# Side-chain swaps in a minibinder against a bacterial extracellular solute-binding protein

Target sequence: MRSIQSNHRSNRMSQRLIPLLIAAAAFATPAAAADDLLKKPWNDIIDQAKQEGEVVWYNWFLQPRFRELSKGFEEKYGIKVTIPDGTSDGNQNKFLAERDRAEGDIDVMSLGGDQLPKFDVTAYFLGPLDILPGYAKLRTKINGGDGKGYAVAFWGNQTGLAYDPTQIDAAKLPQSFDDLTKWIKENPQAFAFNDTRGGGAGNAFLQTVIRATVKPEDIEAANFQVAWDWFAANKANYGFTASNADSLTRLNGGEFQIVSAWEDHLAGLQQKGEIDKRMKFYIPKFGMPGGGNVVGIPANAKHKAAALLFVDWLTSAETQTLLSKEMGAAPVNSDATAVPGGVPAEQRANAVDWLPVKQADAVKAQFLEKVVMGQ

Starting binder sequence: MLTEKEKQQQQFDKDLKIFEKAMENAKTPVDRKIALVLLAAVLTGAINFTLGYNGNGDDPVDITVR

Backbone model:
Amino acid sequence: MRSIQSNHRSNRMSQRLIPLLIAAAAFATPAAAADDLLKKPWNDIIDQAKQEGEVVWYNWFLQPRFRELSKGFEEKYGIKVTIPDGTSDGNQNKFLAERDRAEGDIDVMSLGGDQLPKFDVTAYFLGPLDILPGYAKLRTKINGGDGKGYAVAFWGNQTGLAYDPTQIDAAKLPQSFDDLTKWIKENPQAFAFNDTRGGGAGNAFLQTVIRATVKPEDIEAANFQVAWDWFAANKANYGFTASNADSLTRLNGGEFQIVSAWEDHLAGLQQKGEIDKRMKFYIPKFGMPGGGNVVGIPANAKHKAAALLFVDWLTSAETQTLLSKEMGAAPVNSDATAVPGGVPAEQRANAVDWLPVKQADAVKAQFLEKVVMGQ
Amino acid sequence: MLTEKEKQQQQFDKDLKIFEKAMENAKTPVDRKIALVLLAAVLTGAINFTLGYNGNGDDPVDITVR
């Protein structure tokens, strides 16, 4: 093969085949394939997700429970779900560190809804996600964050009022803050909230009084004295408890008729048989704080179709019902089935944002000084 | 740098001083009741730390408030 025939052997056959194959391949560029994904029929997304074969979900909370839950997705589609160990900050740092790579290691990332403003969501995430069959049923604004159609809620946690329906009719529940003020005066020691050292249901009620009594500019300035005056004037009327659990236990025992509470905490205690299943929960029209978590798909995800399918499954009415039933989440899909301790979907509009951290810390400090210590 | 045990002891001592001040400032039976509830909350926090219980294991992680 050192012979003079080198000009003859491969050039003619390779030249004829290579130009034809190159021309066909050039029309299927990666940019055209990426644009194609969000325009595909949903069944094609499912087929591609199965070919990808895995999805890596960076979720920082309840990881053992979510690994177990994700087995349902694996069984349904034959796609492996991996949830690495990690913290919220660690996962966000990884996301930012790999952001400029052609492909990152993250396929789905969880965030607190309040963390969304830290990110340019339309640049950093795949979207818009309105390709998802269930998209119209989902929340894209939660906990002060706006997913802009590039992130969707998958977990809600809501404060509100728990009550005993054998002691107070739902039609008589306070729905305005003035109605609550009148109600506790007429029913002394029948409504309670807890000290903030014993959990966030107490902090939720402090912020509720602030939002109802203090002007927005004074809230911004952390000038809450009007709210403290309300607490001072009503000391004989409201009950004050040591913790989230103390309030709910004494509600269950018949001492209180209405308490501030977390929705998921009530549901969890009912699931364990520690609180009677008759206890109900509502989000009053005057509003109480609610939060939640979102998922997004990094724009450089390796398994984009599997990520889309996983997000659709995670946010589906069936999965959201299961999250509420087994884990106490407030559902973020409007078709999810109500569970004991849950609220009707229309009451979710009564949720308000938590105050920013600086104001929230001032609320806790000032309440202690002005109301508890008597100054 | 303080250990977690040392941080907890500092918070407990601070909270006890707050309770003492609340009792000194109390003018009515209701004021005293509120101060005693504060003490119960402080003791509950200390007991949970000693037992390694830092919250209800059934509570979802609250991303913004505790």

## The site

The target was a bacterial extracellular solute-binding protein, and the 66-residue binder met it with two helices and a loop. Helix 1 lay against target Leu368, Val372 and Met373, while helix 2 crossed target Phe240, Thr241 and Ala242. Binder aspartates paired with three positive target residues: Arg197, Lys235 and Lys272.

Every structure here was predicted, and every binding outcome was computed rather than measured. Each trial was compared with the working design, the best sequence up to that point.

## Trial 1: I18F

Binder Ile18, in helix 1, rested against target Leu368 and Met373. The predicted verdict on I18F was reduced binding, and Ile18 stayed. The variant had no reliable pose, though a rigid aromatic ring may have been too bulky for this hydrophobic patch.

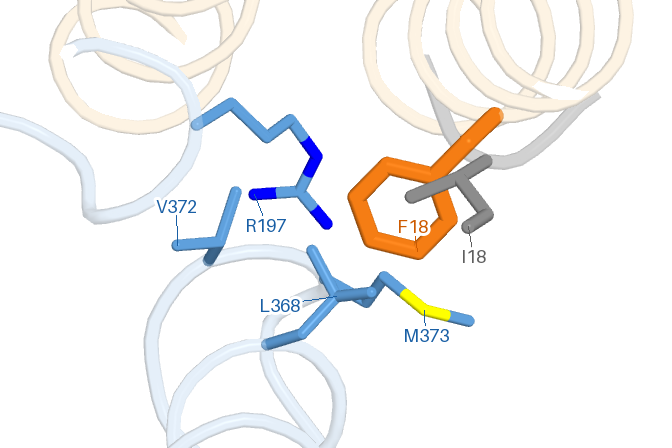
I18F is overlaid on the earlier pose near target Arg197, Leu368, Val372 and Met373, with the old side chain gray, the new one orange and target residues blue. Only one of the repeated predictions is pictured each time, with dashes for its possible hydrogen bonds; the description keeps to bonds found in a majority of the models.

## Trial 2: D15Q

Binder Asp15, also in helix 1, formed a salt bridge with target Arg197. D15Q was predicted to make a worse binder and was dropped. Its placement was uncertain. Glutamine can hydrogen-bond but is neutral, so losing the charge pair was a plausible cause.

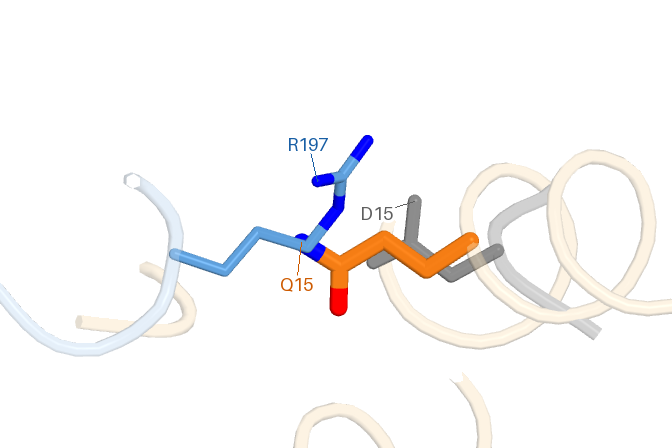
D15Q is overlaid on the earlier pose beside target Arg197.

## Trial 3: D59T and V61F

In the binder's loop, Asp59 lay against target His265, while Val61 had no consistent partner. Predicted binding after D59T and V61F was worse than that of the working design, and neither was kept. No dependable pose emerged to explain the loss, and the two swaps' effects could not be separated.

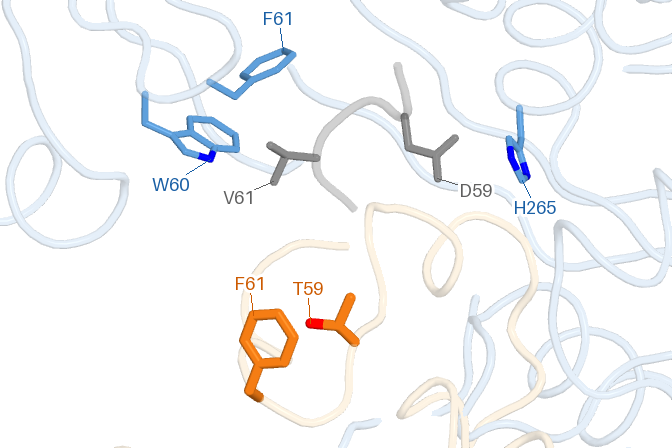
D59T and V61F are overlaid on the earlier pose near target Trp60, Phe61 and His265.

## Trial 4: I34L

Binder Ile34, in helix 2, touched target Lys235, Phe240 and Val372. The I34L variant's modelled engagement remained about steady, so Ile34 stayed. In a shifted pose, leucine met Lys235 and Phe240 but no longer Val372. Its equal size and similar hydrophobicity probably preserved enough packing.

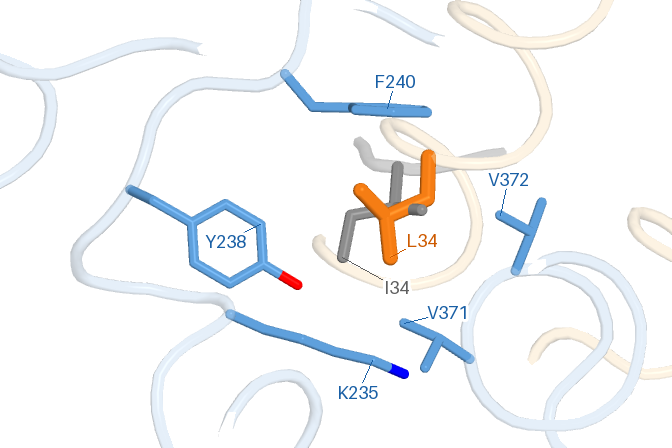
I34L is shown with target Lys235, Tyr238, Phe240, Val371 and Val372.

## Trial 5: D31I

Binder Asp31, in helix 2, made a salt bridge with target Lys235. The computed verdict on D31I was reduced binding, and the swap was discarded. The variant could not be placed with confidence, but isoleucine presumably left the lysine without its countercharge.

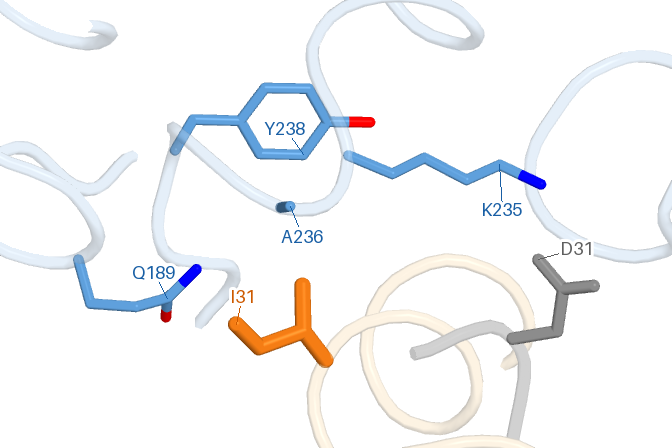
D31I is overlaid on the earlier pose near target Gln189, Lys235, Ala236 and Tyr238.

## Trial 6: P60F

Pro60, in the binder's loop, only grazed target Leu62. P60F gave a worse binder in the prediction, so proline remained. No trustworthy pose was available, and so faint an original contact hardly explained the loss.

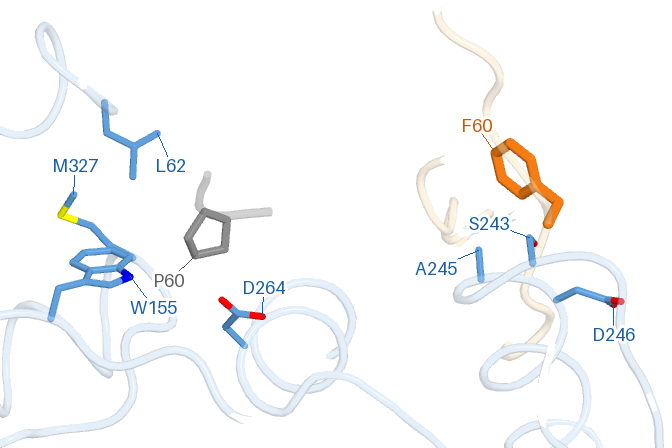
P60F is overlaid on the earlier pose among target residues including Leu62, Trp155, Asp246 and Asp264.

## Trial 7: P60R

P60R put a flexible, positive side chain where binder Pro60 brushed target Leu62. Predicted binding fell below that of the working design, which stayed unchanged. The pose was again unresolved. Losses with two such different replacements suggested that proline mattered for loop shape, since its ring restricts the backbone.

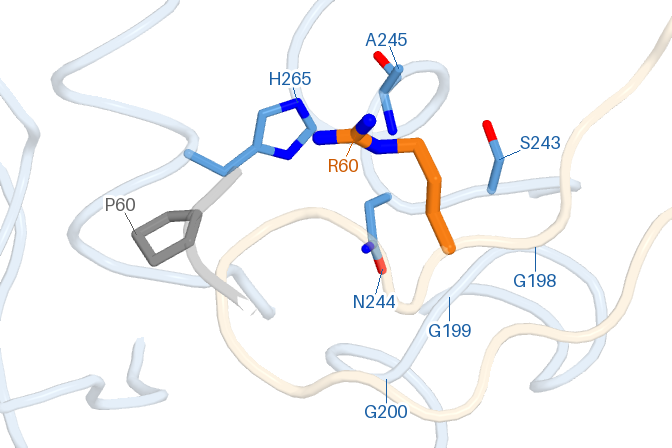
P60R is overlaid on the earlier pose among target residues including Gly199, Ser243, Asn244 and His265.

## Trial 8: G45E

Binder Gly45, in helix 2, had no lasting contact with the target. The G45E variant's predicted engagement strengthened, and it became the working design.

Glu45 lay against target Arg197 in a shifted pose. Binder Arg66 also gained packing against target Trp262 and a hydrogen bond between its backbone and that of target Gly200. Glutamate may have helped by bringing negative charge near Arg197, although no salt bridge appeared, or by favoring a helix more than glycine does.

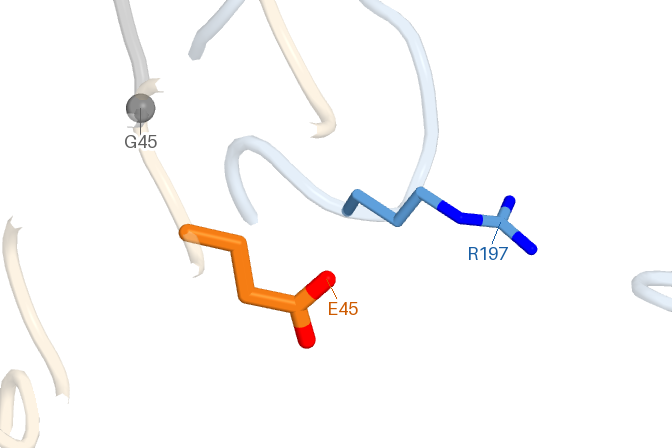
G45E is shown beside target Arg197.

## Trial 9: I34V

Binder Ile34 still sat against target Lys235, Phe240 and Val372. The predicted verdict on I34V was greatly reduced binding, and Ile34 was retained. The variant lacked a convincing pose. Valine is one carbon smaller than both isoleucine and the previously tolerated leucine, so it may have fallen short of this hydrophobic surface.

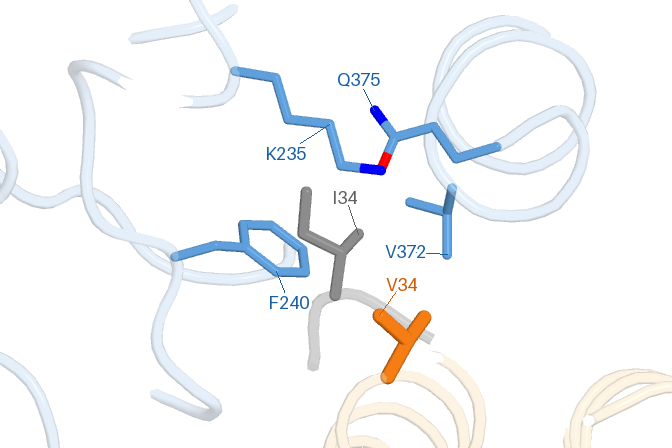
I34V is shown with target Lys235, Phe240, Val372 and Gln375.

## Trial 10: N56Y and D62Y

In the binder's loop, Asn56 had no regular partner, while Asp62 formed a salt bridge with target Lys272. Together, N56Y and D62Y were predicted to make a better binder, and both were carried forward.

The pose moved, with Tyr56 making no stable contact and Tyr62 only skimming target Leu62, Asp264 and His265. Binder Ala22 gained contact with target Met373, while binder Arg66 lost its links to target Gly200, Trp262 and Asp264. These contacts did not readily explain the gain, and neither swap could be credited alone.

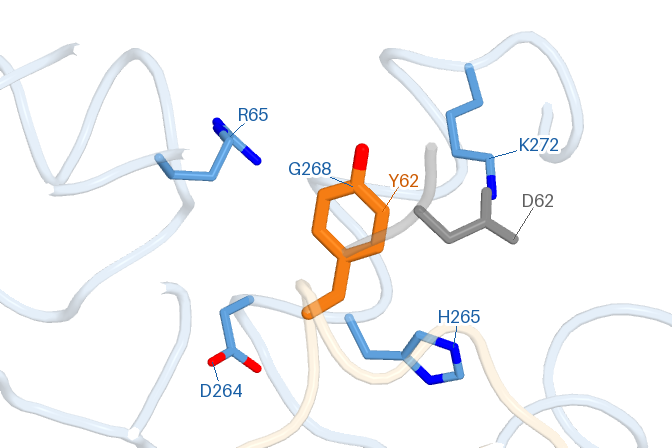
D62Y is shown near target Arg65, Asp264, His265, Gly268 and Lys272, with the old binder overlaid on the new pose.

## Trial 11: D31W

D31W put a large aromatic group where binder Asp31 paired with target Lys235. Predicted binding was far worse than that of the working design, so Asp31 stayed. No reliable pose was found. Like isoleucine, tryptophan removed the charge, and its bulk may have added crowding.

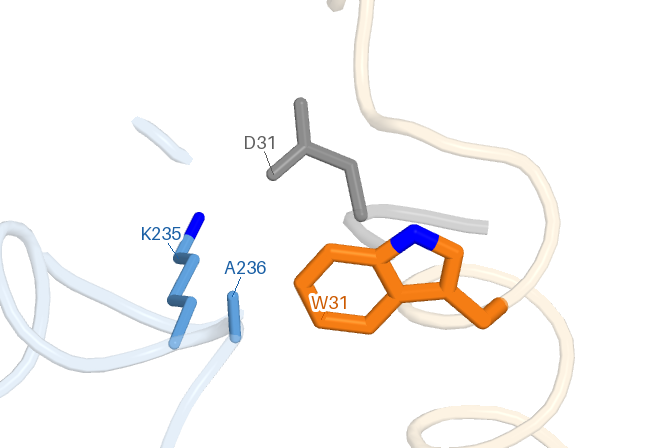
D31W is overlaid on the earlier pose beside target Lys235 and Ala236.

## Trial 12: V37T

Binder Val37, in helix 2, rested on target Phe240 and Thr241. The V37T variant's computed engagement increased, and the swap joined the working design.

Thr37 kept both contacts and added target Ala242. As the pose shifted, binder Ala41 and Val42 gained packing against target Arg197, binder Asp15 lost its packing there, and binder Lys33 approached the similarly charged target Arg250. Threonine resembles valine in shape but carries a hydroxyl, which may have suited this partly polar strand.

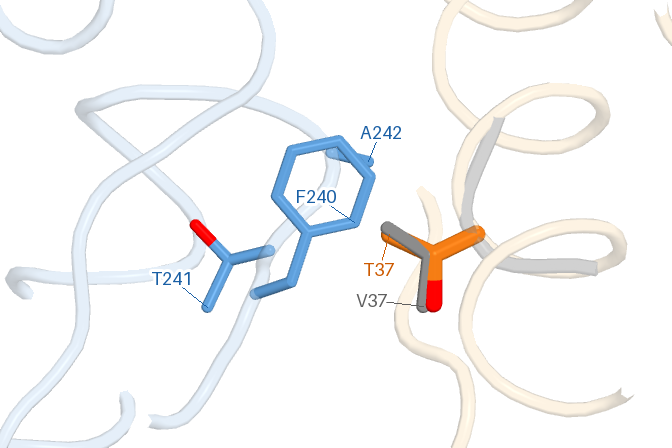
V37T is shown with target Phe240, Thr241 and Ala242.

## Trial 13: R66K

Arg66, the binder's last residue, now formed a salt bridge with target Glu255 while lying near the positive target Arg250. The predicted verdict on R66K was essentially unchanged binding, and Arg66 stayed. Lysine made only glancing contact with either residue, so lost attraction and relieved repulsion may have cancelled.

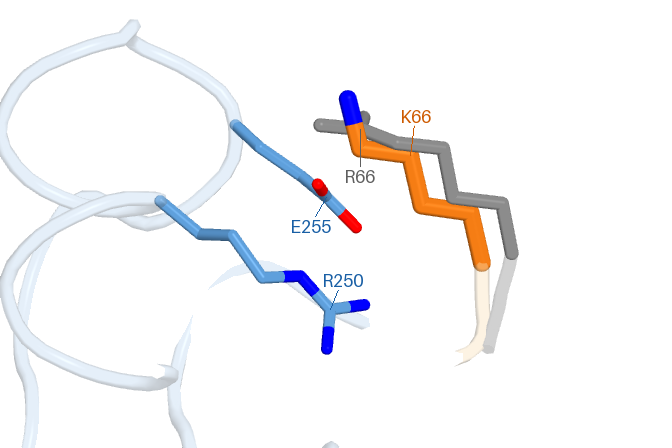
R66K is shown with target Arg250 and Glu255.

## Trial 14: Y62V

Binder Tyr62 by now lay against target Ala245, Asp246 and Thr249, hydrogen-bonding to the last. Y62V was modelled as a better binder and was kept.

Val62 retained the contacts with Ala245 and Asp246. Binder Asp15, Tyr56 and Asp59 gained packing against target Arg197, Asp264 and Ala245, respectively. A compact side chain may have let the loop settle closer, outweighing the lost hydrogen bond.

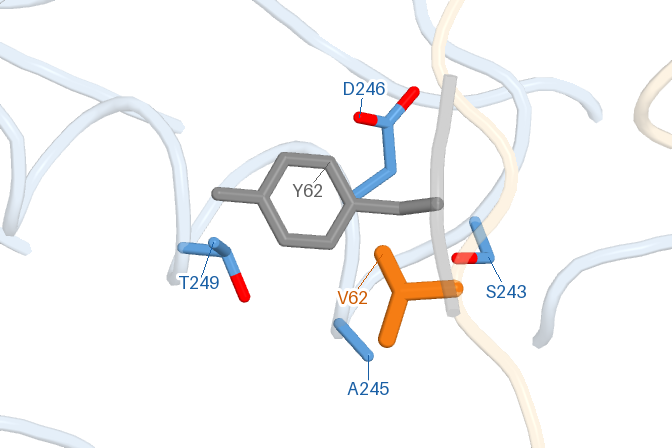
Y62V is shown with target Ser243, Ala245, Asp246 and Thr249.

## Trial 15: V65E

Binder Val65, near the loop's end, made a backbone hydrogen bond to target Arg250. Predicted binding after V65E was far worse than that of the working design, and valine stayed.

In an altered pose, Glu65 merely brushed target Gly200. Binder Ala22 and Leu38 lost contact with target Met373 and Arg197, respectively. Losing these and the hydrogen bond probably outweighed a new salt bridge between binder Glu45 and target Arg197.

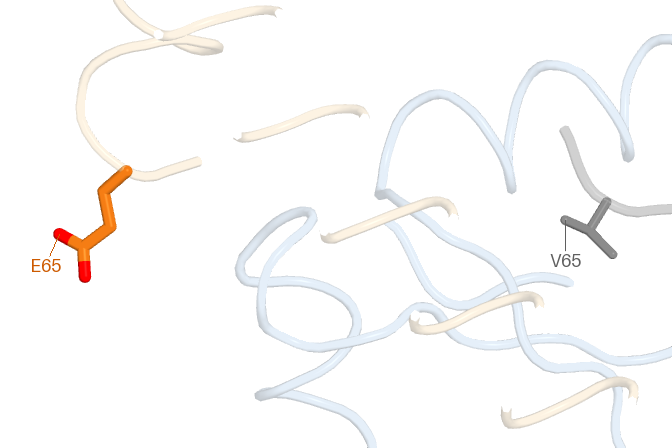
V65E is shown with the old binder overlaid on the new pose and no target residue close enough to draw.

## The final design

The best design came from trial 14 and differed from the start by V37T, G45E, N56Y and D62V. It was predicted to bind far better than the start, with a confidently modelled interface.

Final sequence: MLTEKEKQQQQFDKDLKIFEKAMENAKTPVDRKIALTLLAAVLTEAINFTLGYNGYGDDPVVITVR

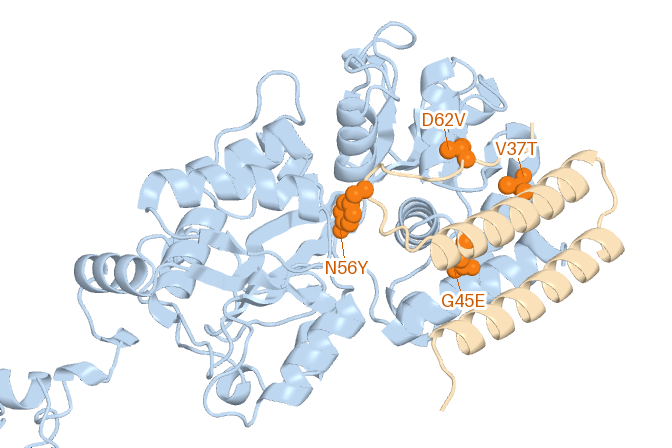
The final complex is shown with the target pale blue, the binder pale orange and the side chains that differ from the start as orange spheres.

## What this target wants from a binder

The predictions favored aspartates at binder positions 15 and 31, paired with target Arg197 and Lys235. They also favored mid-sized aliphatic side chains: isoleucine at 18 against target Met373, and isoleucine or leucine at 34 against target Phe240. Further along helix 2, threonine at 37 suited the target strand, and glutamate at 45 joined binder Leu38, Ala41 and Val42 around target Arg197.

In the binder's loop, the predictions favored proline at 60 and valines at 62 and 65, while position 66 accepted arginine or lysine. Tyr56 and Asp59 both touched the target, but neither position was tested alone.

The changes to avoid, by the same predictions, were removing the charge at 15 or 31, placing phenylalanine at 18, shrinking 34 to valine, replacing Pro60, combining D59T with V61F, and putting glutamate at 65.